Mutating a nanobody against a conserved protein from Sulfolobus acidocaldarius

The target, a conserved protein from Sulfolobus acidocaldarius: MSIDKDFLLIQDMILAKTSIEKALLHVNSRNEKTVYSWVQRELSGFFRKYSKNKDLANDIIKIQECISKEDYICLKQQLLSTKKKIEDQIDLLYKSMYRRAS

The starting nanobody, numbered sequentially along the chain: QVQLQESGGGLVQAGGSLRLSCAAAGRSISNADEGWFRQAPGKEREFVGTMLWIGGSTYYADSVKGRFIISRDNAKNTVYLQMNSLKPEDTAVYYCAALYYDRRRGISGFYWGQGTQVTVSS

A model of the two together, with the target as the first chain:
């Protein structure tokens, strides 16, 4: 029963990736004094939605730690790492969907 | 940017048929995996069926297998959902979705239509 789950899961992961991309826009455009509040605001929904997702929960904890410490390099690196993890998951889900369809 | 527009919904008696259309603008639907979903009042959105662009394979939810048929007209950039032997339980807003995947860049888009109401009276 995986095609319908894969289709919906891919959509969820695209939305998650979009949240991270918007946070990265703040990182690249806001000054270092305001960037953390912009990122926190942008990701508040993402944090609530994925806080119990076993694949993303640790990434969320690390992002929140970078924000709390106001560590710009940490925050940027962790957001990029989380984005790549999500992209890799989307690719695997898509390929798995097509493998099961054959 | 892709815009999807459903049409063909309406009121029909149980046992009747309707054909929904999903017209795409912006990109060719021949390069998209198309999905149909529905949402009844007070319920979560439910998968109805999909047609994958490579090979044209179709897959349906158990509740609609044998009654619903997805087809595609690439010349009109439109996907259809033929709904036969309709039941009151099929009453819902029906949405089409299109998933575009670029092998070089990964996911290139996921788009939803605005929905069309289908009401099946007993």
């Amino acid at each position: 029963m995986s095609i319908d789950k894969d289709f919906l899961l891919i959509q969820d992961m695209i939305l998650a990736k979009t949240s991270i991309e918007k946070a990265l826009l703040h990182v690249n455009s806001r000054n270092e004094k305001t960037v953390y509040s912009w990122v926190q605001r942008e990701l508040s929904g993402f944090f609530r939605k994925y806080s119990k997702n076993k694949d993303l929960a640790n990434d969320i904890i690390k992002i929140q730690e970078c924000i709390s410490k106001e560590d710009y390099i940490c925050l940027k690196q962790q957001l990029l790492s989380t984005k790549k993890k999500i992209e890799d998951q989307i690719d695997l889900l898509y390929k798995s969907m097509y493998r099961r369809a054959s | 940017q892709v815009q999807l527009q459903e049409s063909g919904g309406g009121l029909v008696q149980a046992g009747g048929s309707l054909r929904l259309s999903c017209a795409a603008a912006g990109r060719s639907i021949s390069n998209a995996d198309e999905g149909w979903f529905r949402q009844a009042p007070g319920k979560e959105r439910e998968f109805v069926g999909t047609m994958l662009w490579i090979g044209g394979s179709t897959y349906y939810a158990d509740s609609v297998k044998g009654r619903f048929i997805i087809s595609r007209d690439n010349a009109k950039n439109t996907v259809y959902l033929q709904m036969n032997s309709l039941k009151p339980e099929d009453t819902a807003v029906y949405y089409c979705a299109a998933l575009y995947y670029d092998r070089r860049r990964g996911i290139s888009g996921f788009y939803w239509g605005q929905g069309t109401q289908v009401t099946v009276s007993s």

All structures and effects on binding were computed from predicted complexes, and none was measured.

The first variant, I54R in CDR2, underperformed the starting design in silico. The binder's Ile54 had rested against target Tyr98, but the arginine variant could not be placed reliably on the target, so there were no new contacts to explain the loss. The start remained the running best.

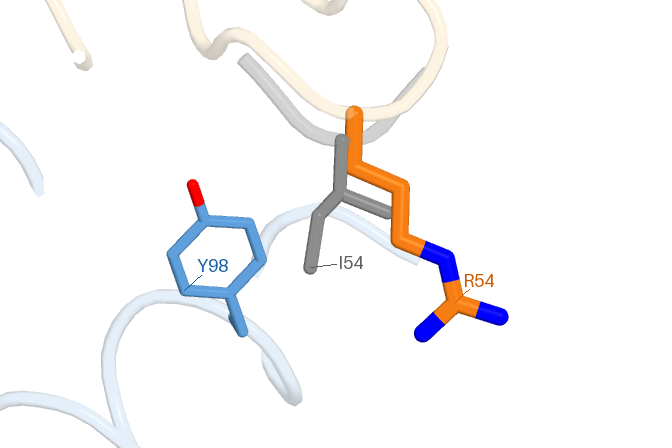
I54R overlaid on the earlier pose beside target Tyr98, with the old side chain in gray, the new one in orange and the target in blue. Each close-up shows one of several predicted models, with close polar atoms joined by dashes; the description keeps to bonds found in a majority of the models.

With G35F in CDR1, computed binding went down. Gly35 had only grazed target Phe7, and the phenylalanine version gave no dependable binding geometry. A rigid aromatic ring may have needed more room than this spot offered.

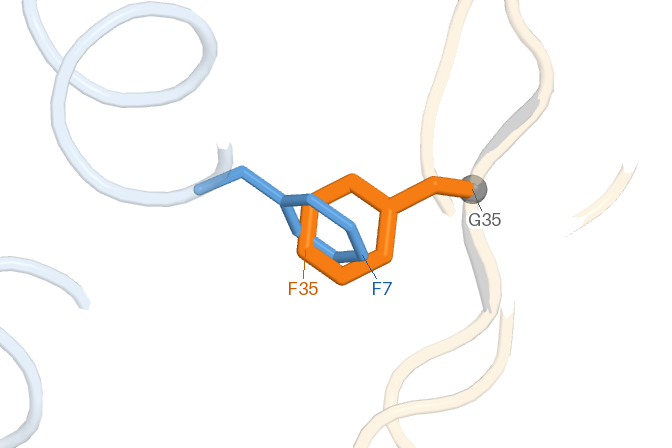
G35F superimposed on the earlier pose, next to target Phe7.

D33E+A97S was predicted to be strongly deleterious. Asp33 in CDR1 had hydrogen-bonded to target Tyr94 and Tyr98, while Ala97 in CDR3 sat against target Phe7. The new complex was too uncertain to read. Glutamate's extra methylene could have misplaced the carboxylate, or serine's hydroxyl could have suited a nonpolar contact poorly.

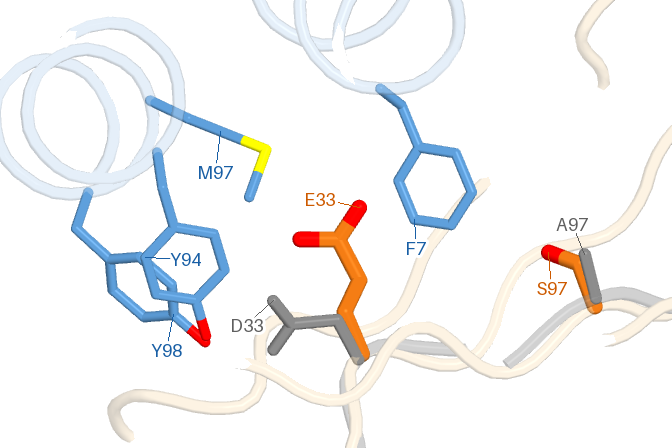
D33E+A97S on the earlier pose, with target Phe7, Tyr94, Met97 and Tyr98.

The modelled interface deteriorated with L52W. Leu52 in CDR2 had nestled against target Met97 and Tyr98, and no trustworthy arrangement emerged with tryptophan. Both residues are hydrophobic, so the size and shape of the indole were the likelier problem.

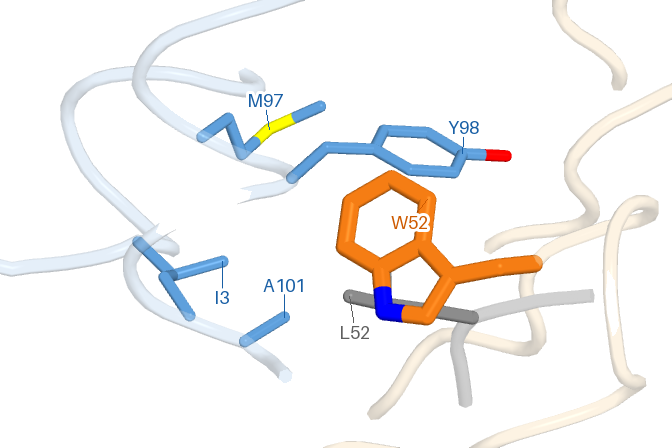
L52W among target Ile3, Met97, Tyr98 and Ala101.

D33N+F110M also underperformed in silico, leaving the binder's placement unresolved. Asparagine kept roughly the shape of Asp33 but lacked the charge that can strengthen hydrogen bonds to the target's tyrosines. Methionine replaced the CDR3 ring that had lain against target Phe7, Gln11 and Ile14. Either mutation could have been responsible.

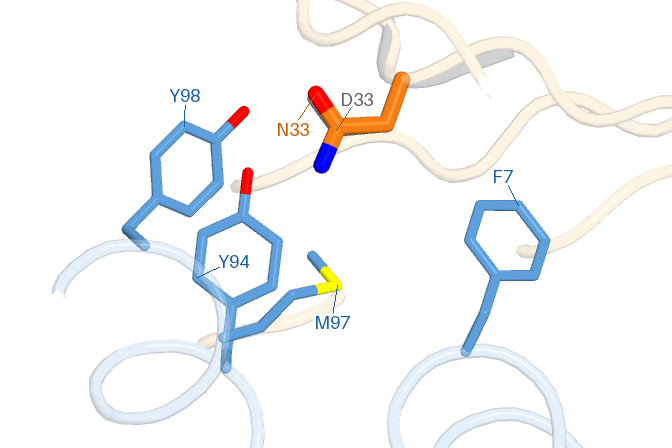
D33N laid onto the earlier pose, near target Phe7, Tyr94, Met97 and Tyr98.

Y101H in CDR3 was predicted to be deleterious. The binder's Tyr101 had leaned on target Tyr94, and the histidine's contacts could not be assigned with confidence. A smaller, more polar ring probably made a poorer partner for that tyrosine.

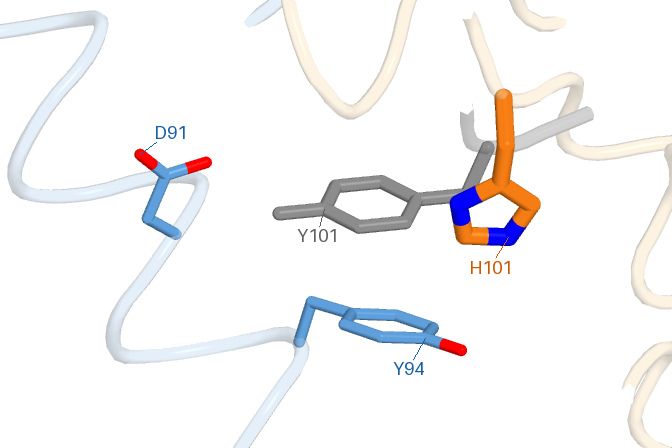
Y101H beside target Asp91 and Tyr94.

At the same position, Y101D sent computed binding sharply down. Again there was no reliable pose. Aspartate removed the ring facing target Tyr94 altogether and may have brought a negative charge near target Asp91, which would account for it faring worse than histidine.

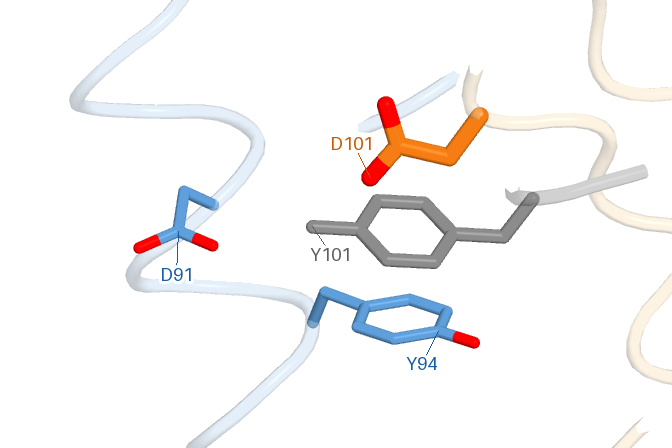
Y101D with target Asp91 and Tyr94.

With T50Y+F110T, the modelled interface deteriorated badly. Thr50 in CDR2 had just brushed target Ile3 and Phe7, whereas Phe110 had covered target Phe7, Gln11 and Ile14. No convincing complex was predicted. Crowding by the new tyrosine and loss of the phenylalanine's nonpolar surface were both plausible causes.

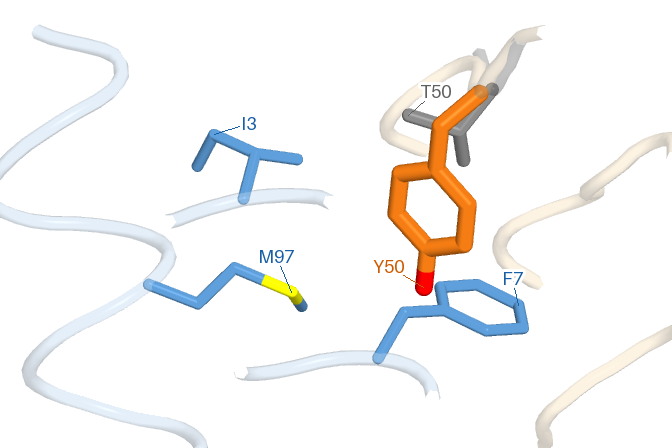
T50Y overlaid on the earlier pose, with target Ile3, Phe7 and Met97.

The CDR3 pair L99F+I107S underperformed by a wide margin in silico. Leu99 had fitted among target Phe7, Ile10 and Tyr94, and Ile107 had touched target Ile14 and Ile90. The variant's docking was uncertain, but phenylalanine may have overfilled the first site, and serine may have been too small and polar for the second.

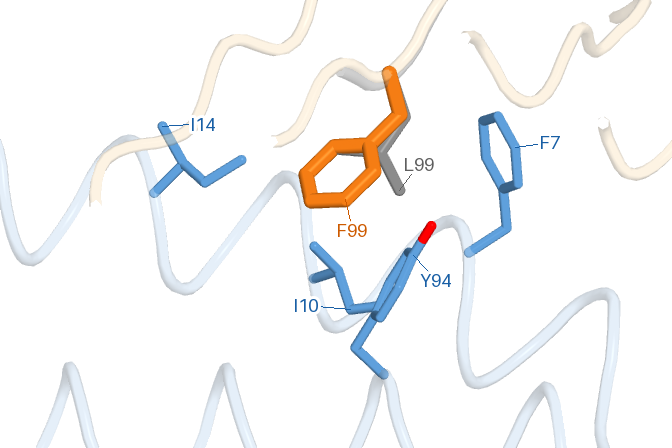
L99F on the earlier pose, surrounded by target Phe7, Ile10, Ile14 and Tyr94.

Computed binding also fell steeply with Y59L+L99W, for which no dependable pose was found. Tyr59 in CDR2 had contacted target Ile3 and Ala101 and hydrogen-bonded to the latter's backbone, which a leucine side chain cannot do. Tryptophan put still more bulk at binder position 99. That fitted the idea of a size limit there, although neither aromatic replacement was tested alone.

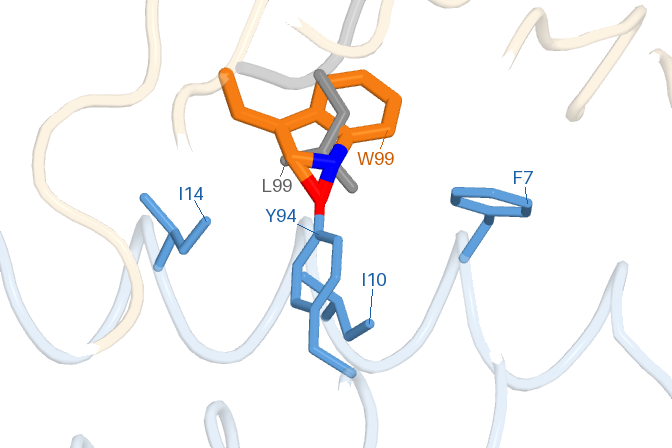
L99W among target Phe7, Ile10, Ile14 and Tyr94.

A32Y+I107L outperformed the start in silico and became the running best, so both mutations were carried forward. Position 32 in CDR1 had no consistent target contact as either alanine or tyrosine. Leu107 gave up the isoleucine's contacts with target Ile14 and Ile90 and only skimmed target Lys17.

Elsewhere, the binder's Asp33 gained packing against target Tyr94, and its Tyr101 against target Ile90 and Asp91. Hydrogen bonds were lost from Trp53 to target Tyr94 and Tyr98, and from Tyr59 to the backbone of target Ala101. The benefit may therefore have come indirectly, from the loops settling differently, and it could not be assigned to either mutation.

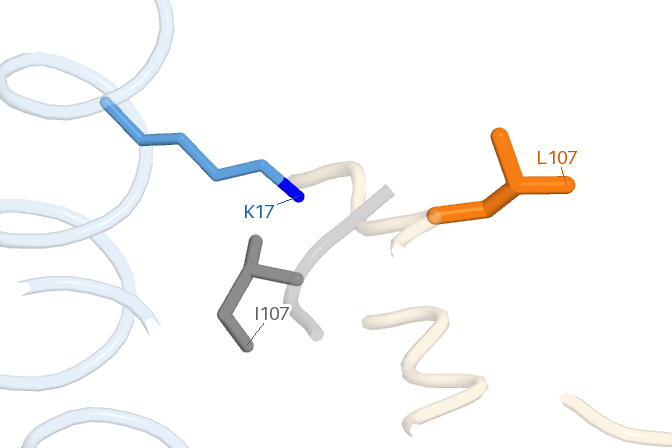
I107L near target Lys17, with the old binder laid onto the new pose.

On that background, L107K was predicted to be highly deleterious. Leu107 had been within light reach of target Lys17, and the lysine variant had no well-defined placement. Repulsion between two positive side chains was a reasonable guess at the cause.

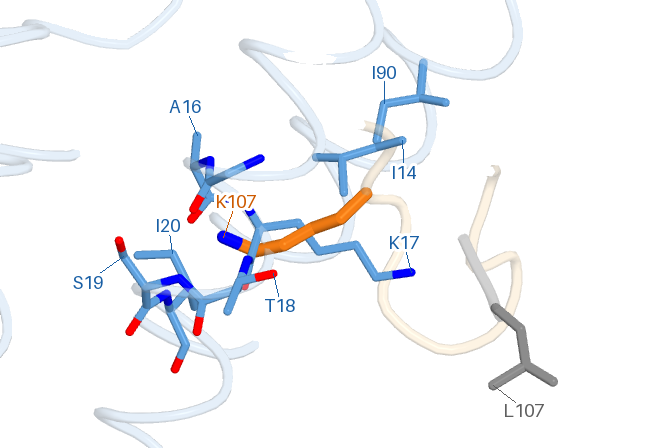
L107K on the earlier pose, with target Ile14 through Ile20 and Ile90.

Computed binding went up with G55I in CDR2. Gly55 had made no lasting contact, whereas isoleucine lay against target Tyr98 and Ala101. The gain probably came from burying extra nonpolar surface where the binder had offered no side chain. G55I joined the running best.

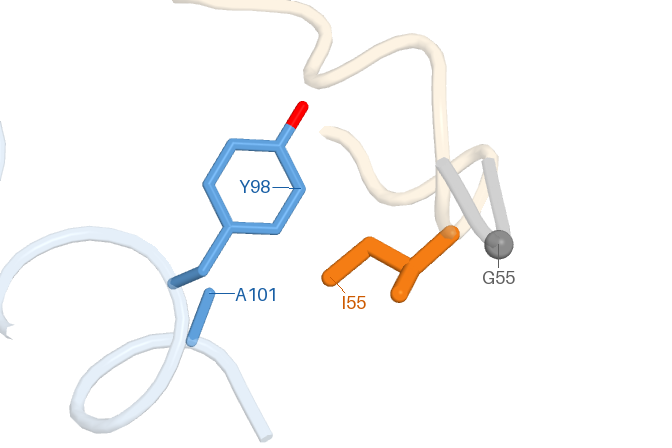
G55I beside target Tyr98 and Ala101.

S108W+F110L made the modelled interface deteriorate severely. In the running best, Ser108 of CDR3 sat against target Ile14, and Phe110 against target Phe7 and Gln11. The variant's own contacts were too uncertain to interpret. Tryptophan may not have fitted in the serine's space, and leucine may have covered less of the target than the flat ring had.

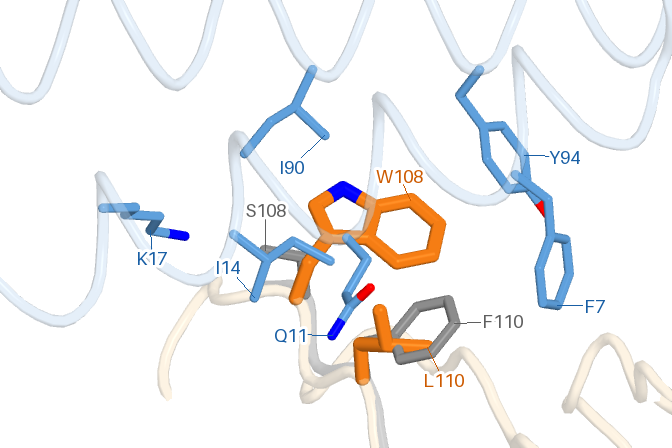
S108W+F110L superimposed on the earlier pose, with target Phe7, Gln11, Ile14, Lys17, Ile90 and Tyr94.

R103V in CDR3 greatly underperformed the running best in silico. Arg103 had formed a salt bridge with target Asp91 and lain along both that residue and the like-charged target Lys95. Valine made no stable contact, the binder shifted, and the backbone hydrogen bond from its Gly106 to target Lys17 disappeared. Arginine's reach and charge apparently anchored the loop, outweighing any repulsion from Lys95.

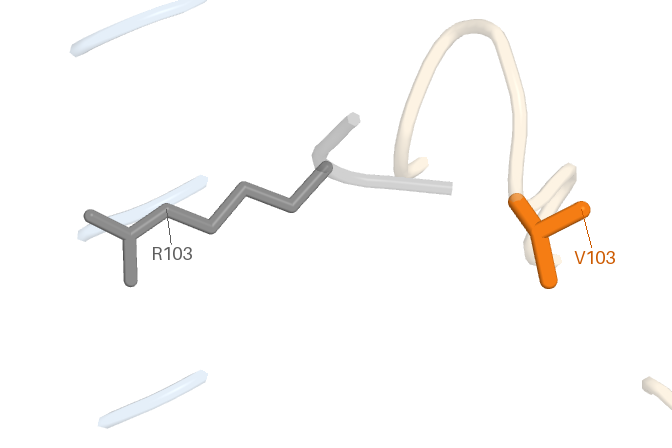
R103V with the old binder laid onto the new pose and no target residue near enough to draw.

G106K, also in CDR3, was predicted to be neutral and was not carried forward. Lysine preserved the backbone hydrogen bond to target Lys17, a bond that needs no particular side chain. It added contact with target Glu87 but also approached the positive charge of target Lys84, and the two effects may have cancelled.

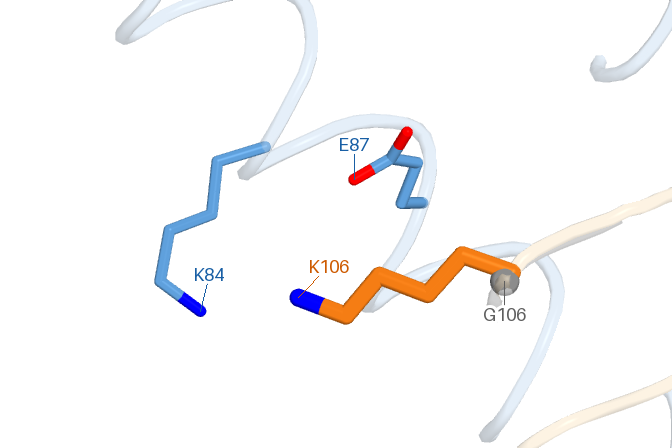
G106K with target Lys84 and Glu87.

With S108M+F110L, computed binding dropped a long way. Ser108 had met target Ile14 and Phe110 had met target Phe7 and Gln11, but no credible pose showed what their replacements did. F110L was a natural suspect, being shared with S108W+F110L. Both variants also enlarged Ser108, however, so crowding there remained just as possible.

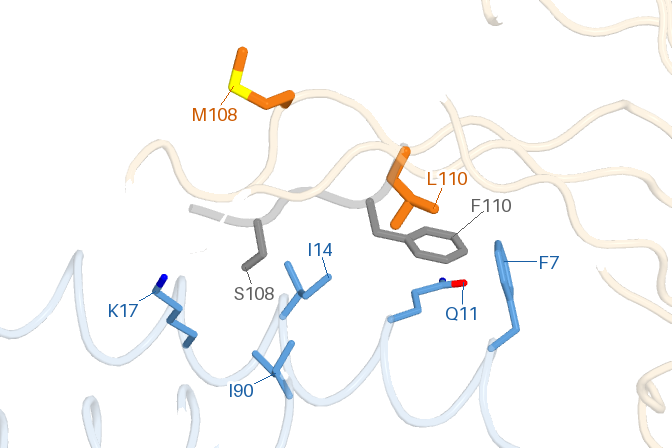
S108M+F110L near target Phe7, Gln11, Ile14, Lys17 and Ile90.

The modelled interface improved with G35I+I54R, and both mutations were kept. Ile35 packed against target Phe7, which glycine had hardly reached. Arg54 retained the isoleucine's packing and backbone hydrogen bond with target Tyr98, and added packing and a hydrogen bond with target Tyr94. The binder's Phe47 and Thr50 gained contact with target Ile3 and Phe7 respectively, while its Phe37 lost target Phe7 and its Trp112 lost target Leu8.

Isoleucine may have filled a gap at position 35 that could not take phenylalanine. I54R alone had been predicted to be deleterious in the starting design, so either its effect depended on the surrounding mutations or Ile35 more than paid for it. The pair did not distinguish these readings.

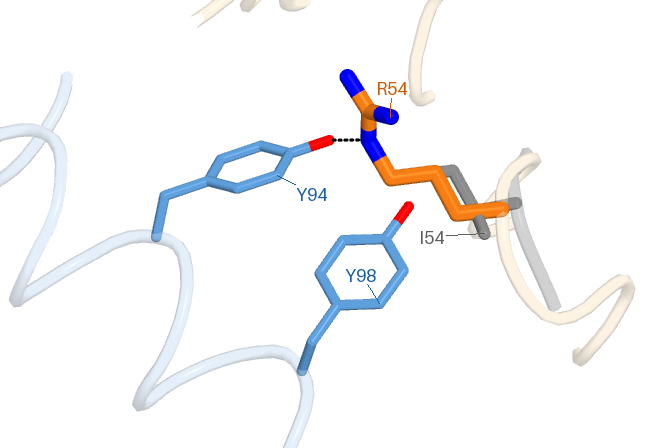
I54R beside target Tyr94 and Tyr98.

That variant was the best overall. It carried A32Y+G35I+I54R+G55I+I107L, had a confidently predicted interface and far outperformed the start in silico.

Its sequence: QVQLQESGGGLVQAGGSLRLSCAAAGRSISNYDEIWFRQAPGKEREFVGTMLWRIGSTYYADSVKGRFIISRDNAKNTVYLQMNSLKPEDTAVYYCAALYYDRRRGLSGFYWGQGTQVTVSS

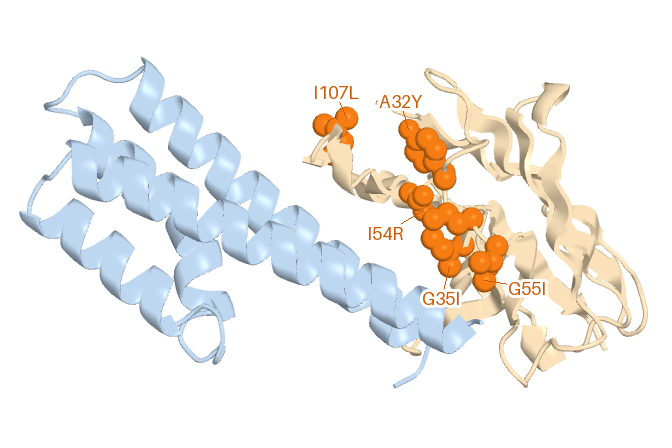
The whole final complex, with the target in pale blue, the binder in pale orange and the side chains that differ from the start as orange spheres.

Taken together, the predictions favored a binder that covered the target's helical aromatic residues Phe7, Tyr94 and Tyr98 with closely fitting side chains. Around target Phe7, that meant medium-sized aliphatic residues at binder positions 35 and 99, supported by Thr50 and the ring of Phe110. Around the two tyrosines, it meant nonpolar packing from the binder's Leu52 and Ile55, an aromatic Tyr101, and hydrogen bonds from the short carboxylate of Asp33. Arg54 joined that group, but was favored only in company with the other mutations.

Beyond this core, the models favored Arg103 pairing with target Asp91, a backbone hydrogen bond from binder position 106 to target Lys17, an uncharged aliphatic residue at 107, and a small Ser108 against target Ile14. The binder's Tyr59 and framework Phe47 covered target Ile3, and framework Trp112 covered target Gln11.

The single mutations argued against an aromatic ring at binder position 35, tryptophan at 52, smaller polar or acidic residues at 101, lysine at 107 and loss of the arginine at 103. With less certainty, because they were tested only in pairs, the predictions also disfavored extra bulk at 50, 99 or 108 and replacement of Asp33, Tyr59, Ala97 or Phe110.